# Tuning a nanobody against a halobacterial DUF5783 protein

How do you grip a surface where oily and aromatic side chains sit among acids and amides? That is the problem posed by this mostly helical site on a DUF5783 family protein from Halobacteria. A binder must cover the greasy parts without stranding polar groups away from water.

Target: MATFDPEKFEDKYVHYFPELQRAYKNAFNRINEQYDSTLVHAIDQQVLNESEPFYEEGEFRIELPDDPYDRITGVVVEEEQFETVLEAHIEAIEAELERVFNI

Starting nanobody: QVQLAESGGGLVQPGGSLRLSCSASGGTSSLIIMGWYRQAPGKQRELVASIRIKVPSRTNYADSVKGRFTISRDNVEKRVYLEMNNLKPEDTAVYYCNAGTLTSSYWGQGTQVTVSS

Backbone model:
């Protein structure tokens, strides 16, 4: 497992793409066990697939695409429920990024 | 769903050259990375080269191929090339095109490259 280098994370897709994919997959699996699977799949494929991970000031942050609720199709969900599950999913990704990179 | 098509493999003598091509079709708008992996008999699949699809394009190479292989892309279509020069017997493997999003990986069926006298 490679030592995490924050300067390399500025070009993260070249240096760390497998690690990023692993973190997103692990987070998906965890959230999928805790919340409605149809909604979690939709969030994963229609919102988070177009997100971007950043590392700033010692922390990971996930930047969402524009209008995330409006991107959801194939599931009926109230906006408040969507936001609750999305936030939990984002927190899981951030936790998995720390775990995958050992920080 | 993304489909990948590889071409360009074959048999070549040591010191020779080959050019591999891979095109991606289907739902390609979220692709971030395309590249090439290889697997020799009895070994694990390993990264050969990758390229970020979004501009500016950035490349990454395995140490064993730096200076000999060049990855490039078509700016308009989701297509990548691997120019392989000064080929060595240890480059013999099945070469797989790979494309990825943050949530998904897609693989081609592979193309054989054989470097032998």
């Amino acid at each position: 497992m490679a030592t995490f280098d924050p300067e390399k994370f500025e070009d993260k897709y070249v240096h760390y793409f497998p690690e990023l994919q692993r973190a997103y997959k692990n987070a998906f699996n965890r959230i999928n066990e805790q919340y409605d699977s149809t909604l979690v799949h939709a969030i994963d494929q229609q919102v988070l697939n177009e997100s971007e991970p950043f590392y700033e000031e010692g922390e990971f942050r996930i930047e969402l695409p524009d209008d995330p609720y409006d991107r959801i199709t194939g599931v009926v969900v109230e906006e408040e429920q969507f936001e609750t599950v999305l936030e939990a999913h984002i927190e899981a990704i951030e936790a998995e990024l720390e775990r995958v990179f050992n920080i | 769903q993304v489909q990948l098509a590889e071409s360009g493999g074959g048999l070549v003598q040591p010191g020779g050259s080959l050019r591999l091509s891979c095109s991606a079709s289907g739902g390609t708008s979220s692709l971030i990375i395309m590249g090439w992996y290889r697997q020799a008999p009895g070994k694990q699949r390993e990264l050969v080269a990758s390229i970020r699809i979004k501009v500016p394009s950035r490349t990454n190479y395995a140490d064993s191929v730096k200076g000999r292989f060049t990855i490039s892309r078509d700016n308009v279509e989701k297509r990548v090339y691997l120019e392989m020069n000064n080929l060595k017997p240890e480059d013999t493997a099945v070469y797989y095109c790979n494309a990825g999003t943050l949530t998904s990986s897609y693989w081609g069926q592979g193309t054989q490259v054989t470097v032998s006298s």

Every structure and binding outcome here is computed, not measured. Numbering runs sequentially along each chain, without an antibody scheme.

Initially, the binder's CDR1 loop covers target Y13 and F17, CDR2 pairs two arginines with D11, and CDR3 reaches L20, Q21, Y24, D44, Q45 and N49. Each candidate mutates the reference, the best design so far, and replaces it only by ranking higher.

## I33F+T101A+T103R

Is this candidate worth synthesizing for tighter binding?

Prediction: No, it probably binds far worse. In the reference, binder I33 touches target F17, while T101 and T103 hydrogen-bond to N49. The candidate has no reliable pose, so the cause is unclear.

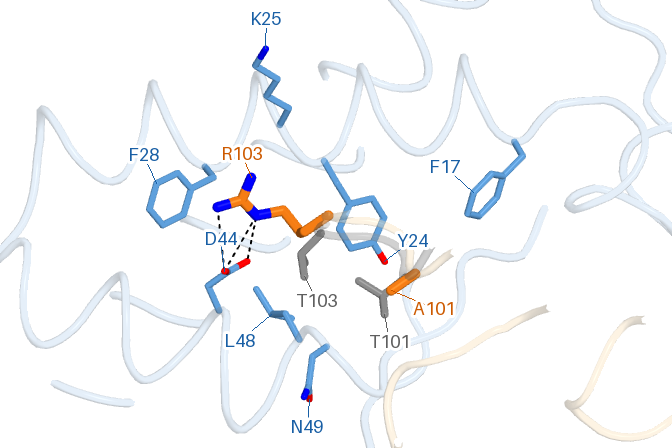
T103R and T101A near target F17, D44 and N49, with old side chains gray, new ones orange and target residues blue. Dashes in these pictures mark polar contacts in a single prediction; the text follows the consensus of the predictions, so the two can differ.

## G100I+T103S+S105D

Is binding lost with these CDR3 mutations?

Prediction: Yes, it declines sharply. Binder G100 lies near target F17 and Q21, and S105 hydrogen-bonds to Q21. Added bulk or charge may fit poorly there, but no convincing complex emerges.

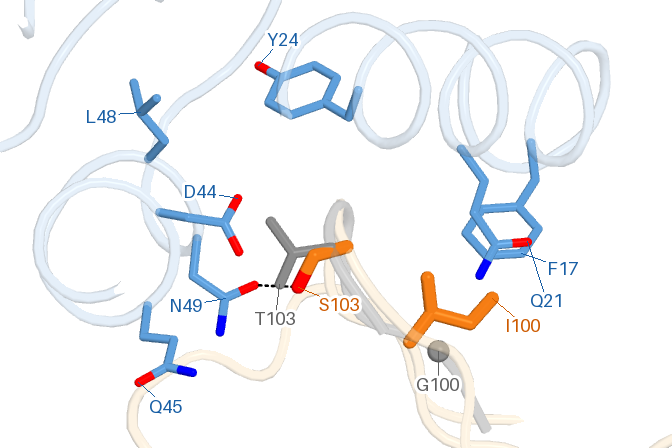
T103S and G100I near target F17, Q21 and N49.

## T103N+S104L+S105Q

How does this trio rate?

Prediction: Very harmful, most likely. Three small CDR3 residues that hydrogen-bond to target Q21, Q45 and N49 all grow, and the nanobody's placement becomes uncertain.

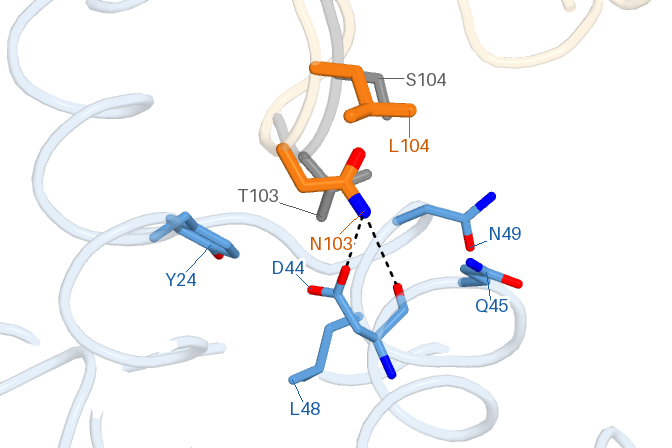
T103N and S104L near target Q45 and N49.

## R52K+S104P+S105K

Is this one worth making?

Prediction: No, expect much weaker binding. Lysine keeps the charge that binder R52 offers target D11, but proline constrains the CDR3 backbone that bonds to Q21. Without a dependable pose, blame cannot be assigned.

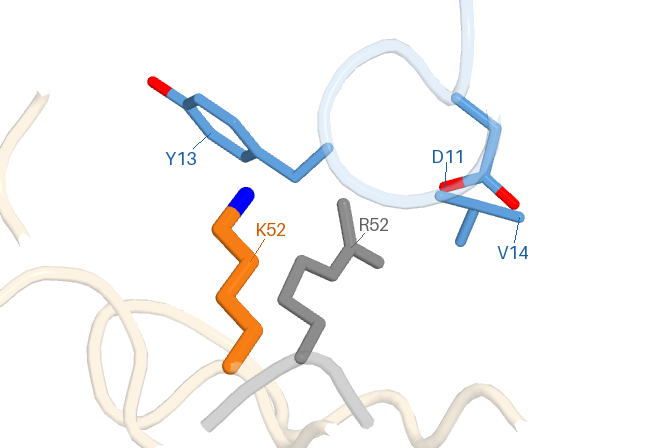
R52K near target D11, Y13 and V14.

## T59S+T101H

Does this pair cost binding?

Prediction: Yes, it declines. Binder H101 keeps the backbone bond to target Q21 but rests against N49 without threonine's hydrogen bond, a plausible cost. Position 59 still only grazes V14, and binder R58 loses its packing there.

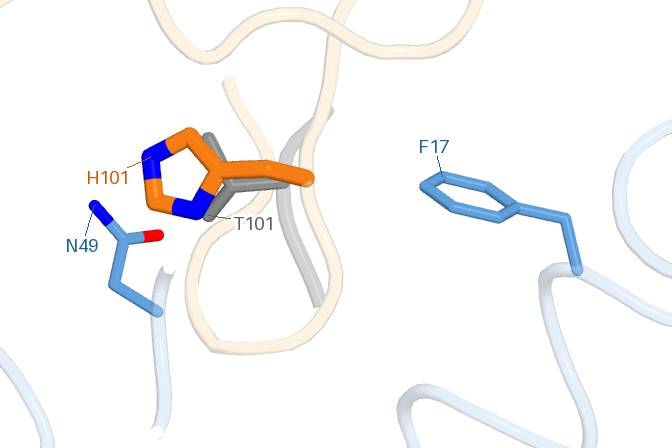
T101H near target F17 and N49.

## I32Y+R58K+L102I

How do these mutations rate?

Prediction: Probably very harmful. They touch all three loops: binder I32 on target Y13 and F17, R58 on D11 and V14, and L102 on L20 and Y24. No credible pose results.

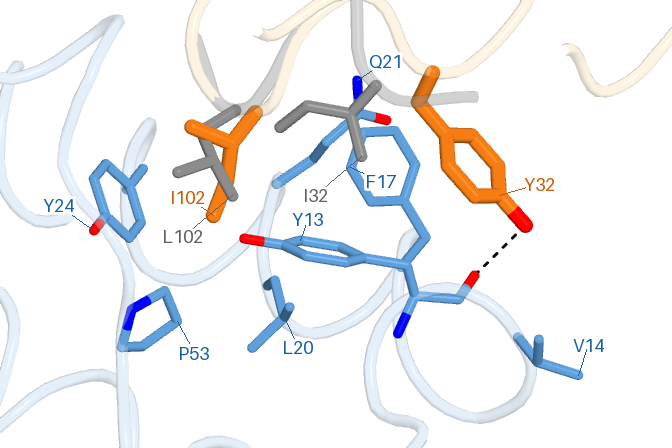
L102I and I32Y near target Y13, F17, L20 and Y24.

## I32F+I33F

Does this candidate merit synthesis?

Prediction: No, it likely binds far worse. Both CDR1 isoleucines lean on target F17. Aromatic partners sound attractive, but the model cannot place this candidate confidently, suggesting that two rings crowd the patch.

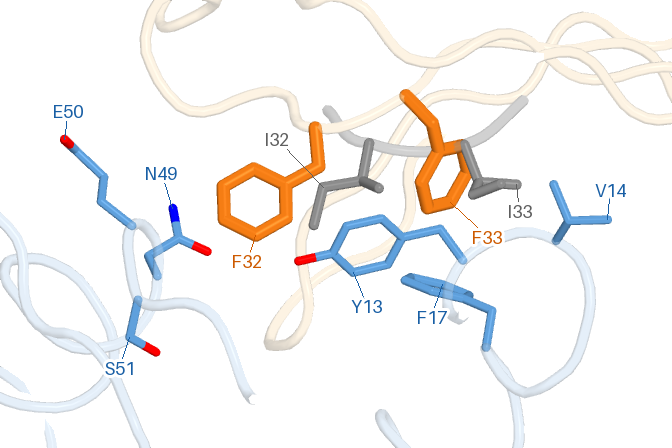
I32F and I33F near target Y13, V14 and F17.

## I33V+R52H

Is binding lost here?

Prediction: No, it's gained. The smaller binder V33 still reaches target F17. H52 gives up the D11 salt bridge, but hydrogen-bonds to Y13's backbone and packs against Y13 and V14.

A closer fit may outweigh the lost charge pair, though neither mutation is tested alone. Binder N60's packing on V14 and S105's bond to Q21 also disappear. This becomes the reference.

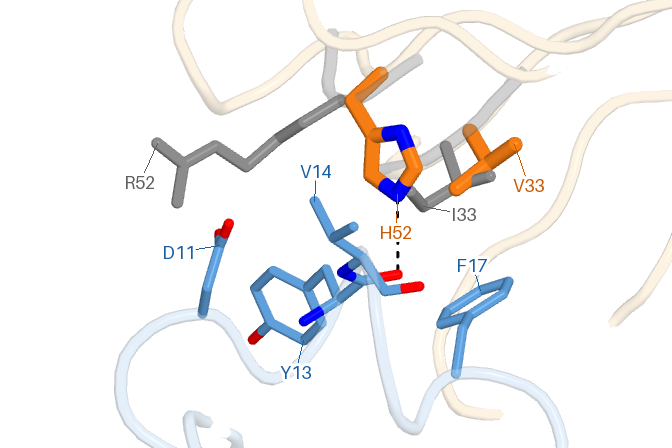
R52H and I33V near target D11, Y13, V14 and F17.

## H52W+L102F+S105T

How does this combination rate?

Prediction: Strongly harmful, most likely. Binder W52 loses the bond to target Y13's backbone, F102 adds contact with Y13, and position 105 stays peripheral. The pose shifts, perhaps to accommodate the larger rings, costing T101 its bond to N49 and T103 its contacts with D44 and Q45.

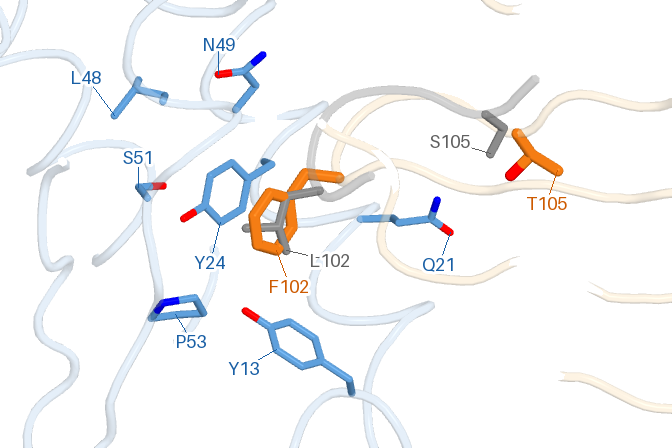
L102F and S105T near target Y13, Q21 and Y24.

## V33W+T103H+Y106S

Is this variant worth synthesizing?

Prediction: No, it probably binds much worse. Rings replace compact binder residues facing target F17, D44 and N49, while Y106 had only brushed Q45. Crowding is plausible, but there is no trustworthy pose to inspect.

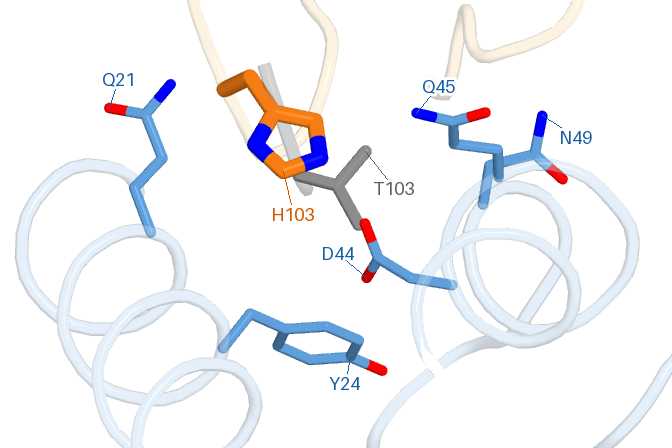
T103H near target D44, Q45 and N49.

## G100T+T101E+Y106S

Does binding suffer?

Prediction: Yes, severely. Binder T100 now packs against target F17, and E101 keeps its bonds to Q21 and N49. S106 makes no lasting contact, and T103 loses its bond to Q45. These modest changes don't explain so large a drop.

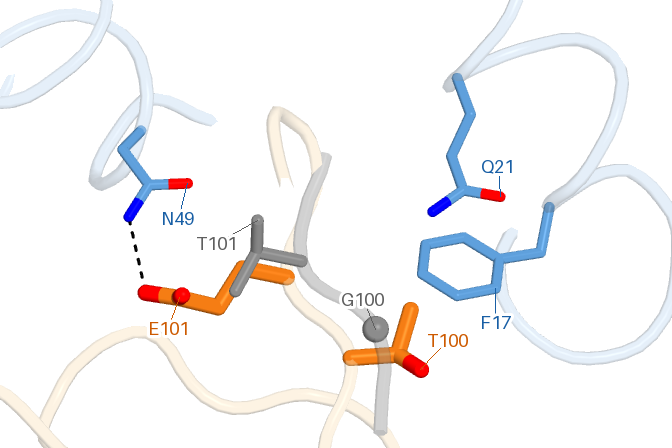
T101E and G100T near target F17, Q21 and N49.

## S29A+T101S+T103V

How does this set rate?

Prediction: Beneficial, most likely. Binder S101 preserves the bonds to target Q21 and N49. V103, shaped like threonine but lacking its hydroxyl, still packs on D44 and N49 while surrendering the bonds to Q45 and N49. Shape may matter more here than polarity.

Position 29 loses a glancing contact with target E50, and framework N60 gains a bond to V14's backbone. All three mutations share the credit and enter the reference.

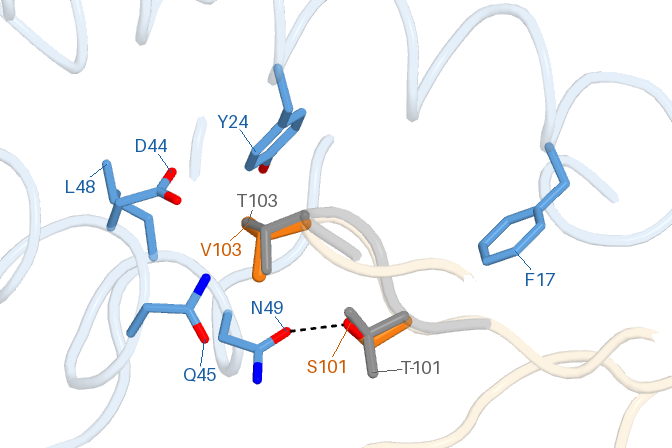
T103V and T101S near target D44, Q45 and N49.

## S30G+R58G

Is this pair worth making?

Prediction: No, it probably binds worse. The glycines remove binder S30's hydrogen bond to target N49 and R58's salt bridge with D11. Several other contacts fade, and a new bond from binder S104 to Q45 apparently cannot compensate.

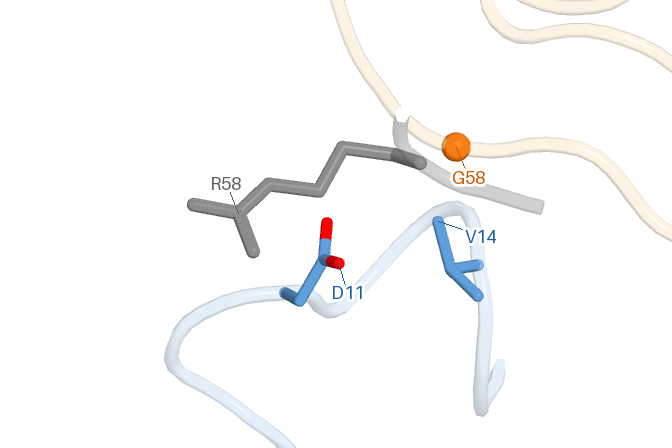
R58G near target D11 and V14.

## S50A+L102A

Is binding lost with two alanines?

Prediction: Yes, it declines. Binder A50 gains packing on target V14, but A102 reaches only Y24, where leucine also covered Y13 and L20. That thinner hydrophobic contact may be responsible, along with the loss of binder S30's bond to N49 and I32's packing on F17.

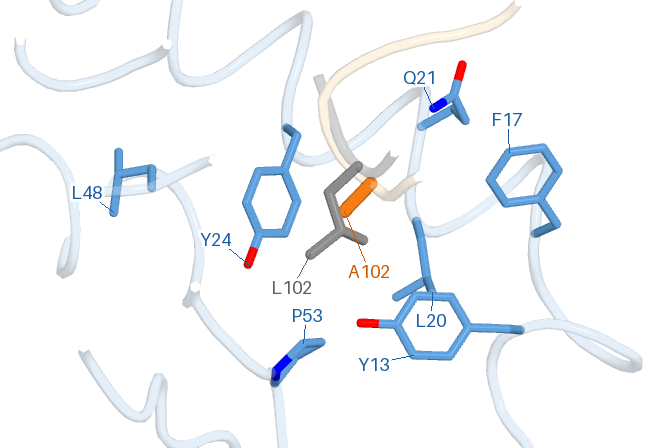
L102A near target Y13, L20 and Y24.

## R58G+S104G

How do these glycines rate?

Prediction: Harmful, most likely. Binder position 58 lets go of target D11 and V14, and position 104 loses its backbone bond to Q21. Both R58G candidates also lose binder V33's contact with Y13 and N60's bond to V14, suggesting that the arginine steadies this edge.

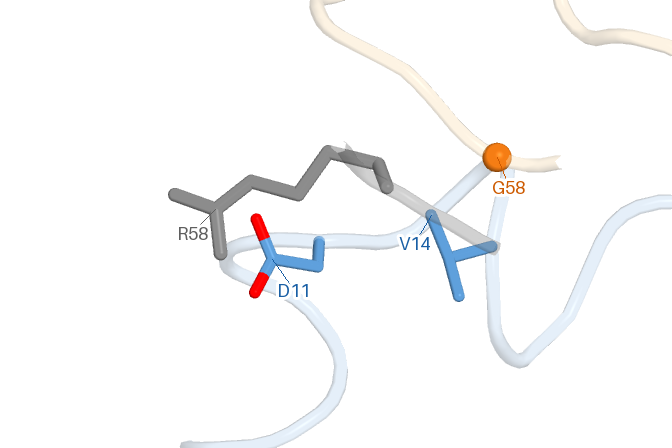
R58G beside target D11 and V14.

## G100I+V103N

Is this candidate worth synthesizing?

Prediction: No, expect far weaker binding. Binder I100 packs on target F17 and N103 hydrogen-bonds to D44, but S30 and S101 both lose their bonds to N49, and N60 its bond to V14. The new contacts seem to come at the expense of the existing network.

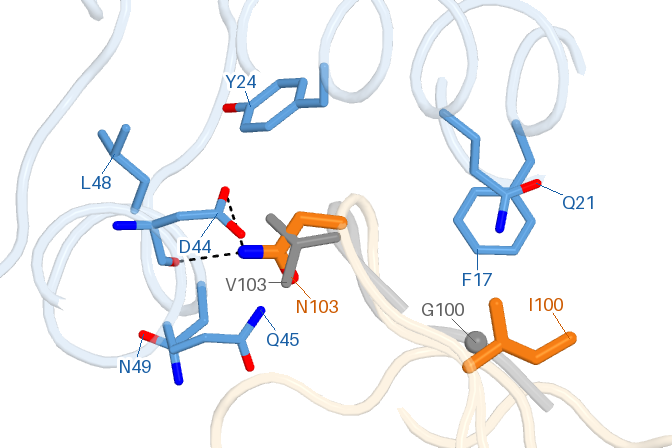
V103N and G100I near target F17, D44 and N49.

## V33F+R58F+L102I

Does this trio give up binding?

Prediction: Yes, a great deal. Binder F33 keeps target F17 but loses Y13, and I102 trades Y13 for N49 and P53. F58 touches V14 but cannot form a salt bridge with D11. Losing the hold on Y13 and D11 probably outweighs the gains.

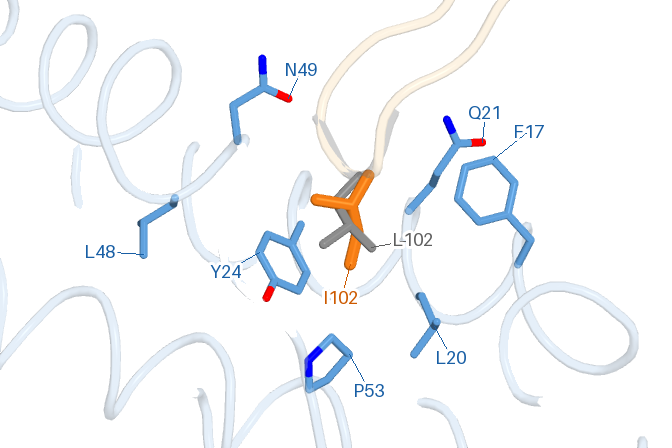
L102I near target L20, Y24, N49 and P53.

## I32W+V33L+V103M

How does this combination rate?

Prediction: Very harmful, most likely. Binder residues facing target Y13, F17, D44 and N49 all grow, and no well-defined pose survives. Matching hydrophobicity may not suffice where space is limited.

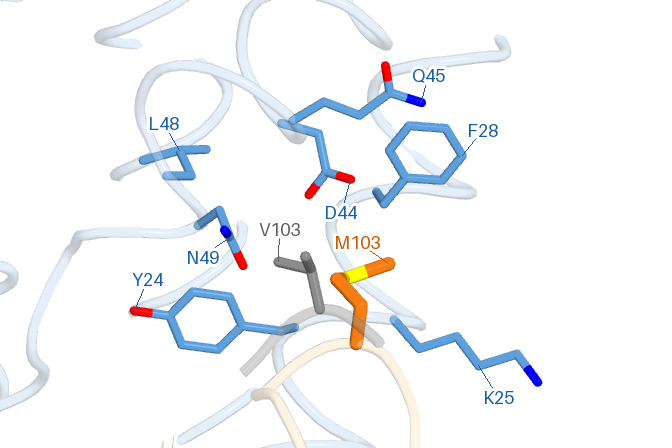
V103M near target Y24, D44 and N49.

## What this target wants

The best design carries S29A+I33V+R52H+T101S+T103V. It ranks far above the start, with a confidently predicted interface.

Final nanobody: QVQLAESGGGLVQPGGSLRLSCSASGGTASLIVMGWYRQAPGKQRELVASIHIKVPSRTNYADSVKGRFTISRDNVEKRVYLEMNNLKPEDTAVYYCNAGSLVSSYWGQGTQVTVSS

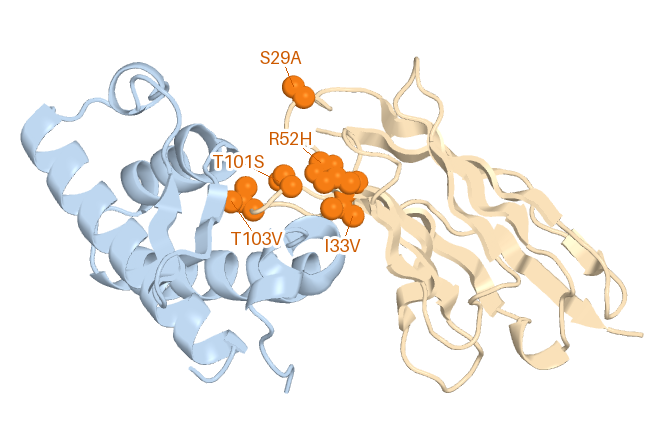
The final complex, with the target pale blue, the binder pale orange and mutated side chains as orange spheres.

The predictions favor moderately sized aliphatic residues on the target's hydrophobic patch: binder I32 and V33 against Y13 and F17, and L102 across Y13, L20 and Y24. Binder H52 adds a compact ring against Y13, and V103 fits against D44 and N49.

Around that core, they favor specific polar anchors. Binder R58 pairs with target D11, N60 bonds to V14's backbone, the small hydroxyl residues S30 and S101 engage N49, and the backbone at 101 and 104 holds Q21.

They disfavor enlarging binder positions 32, 33, 100, 101 or 103, and replacing R58 or L102. Because mutations always come in groups, these lessons are inferences, but the modelled site consistently prefers compact side chains to added bulk.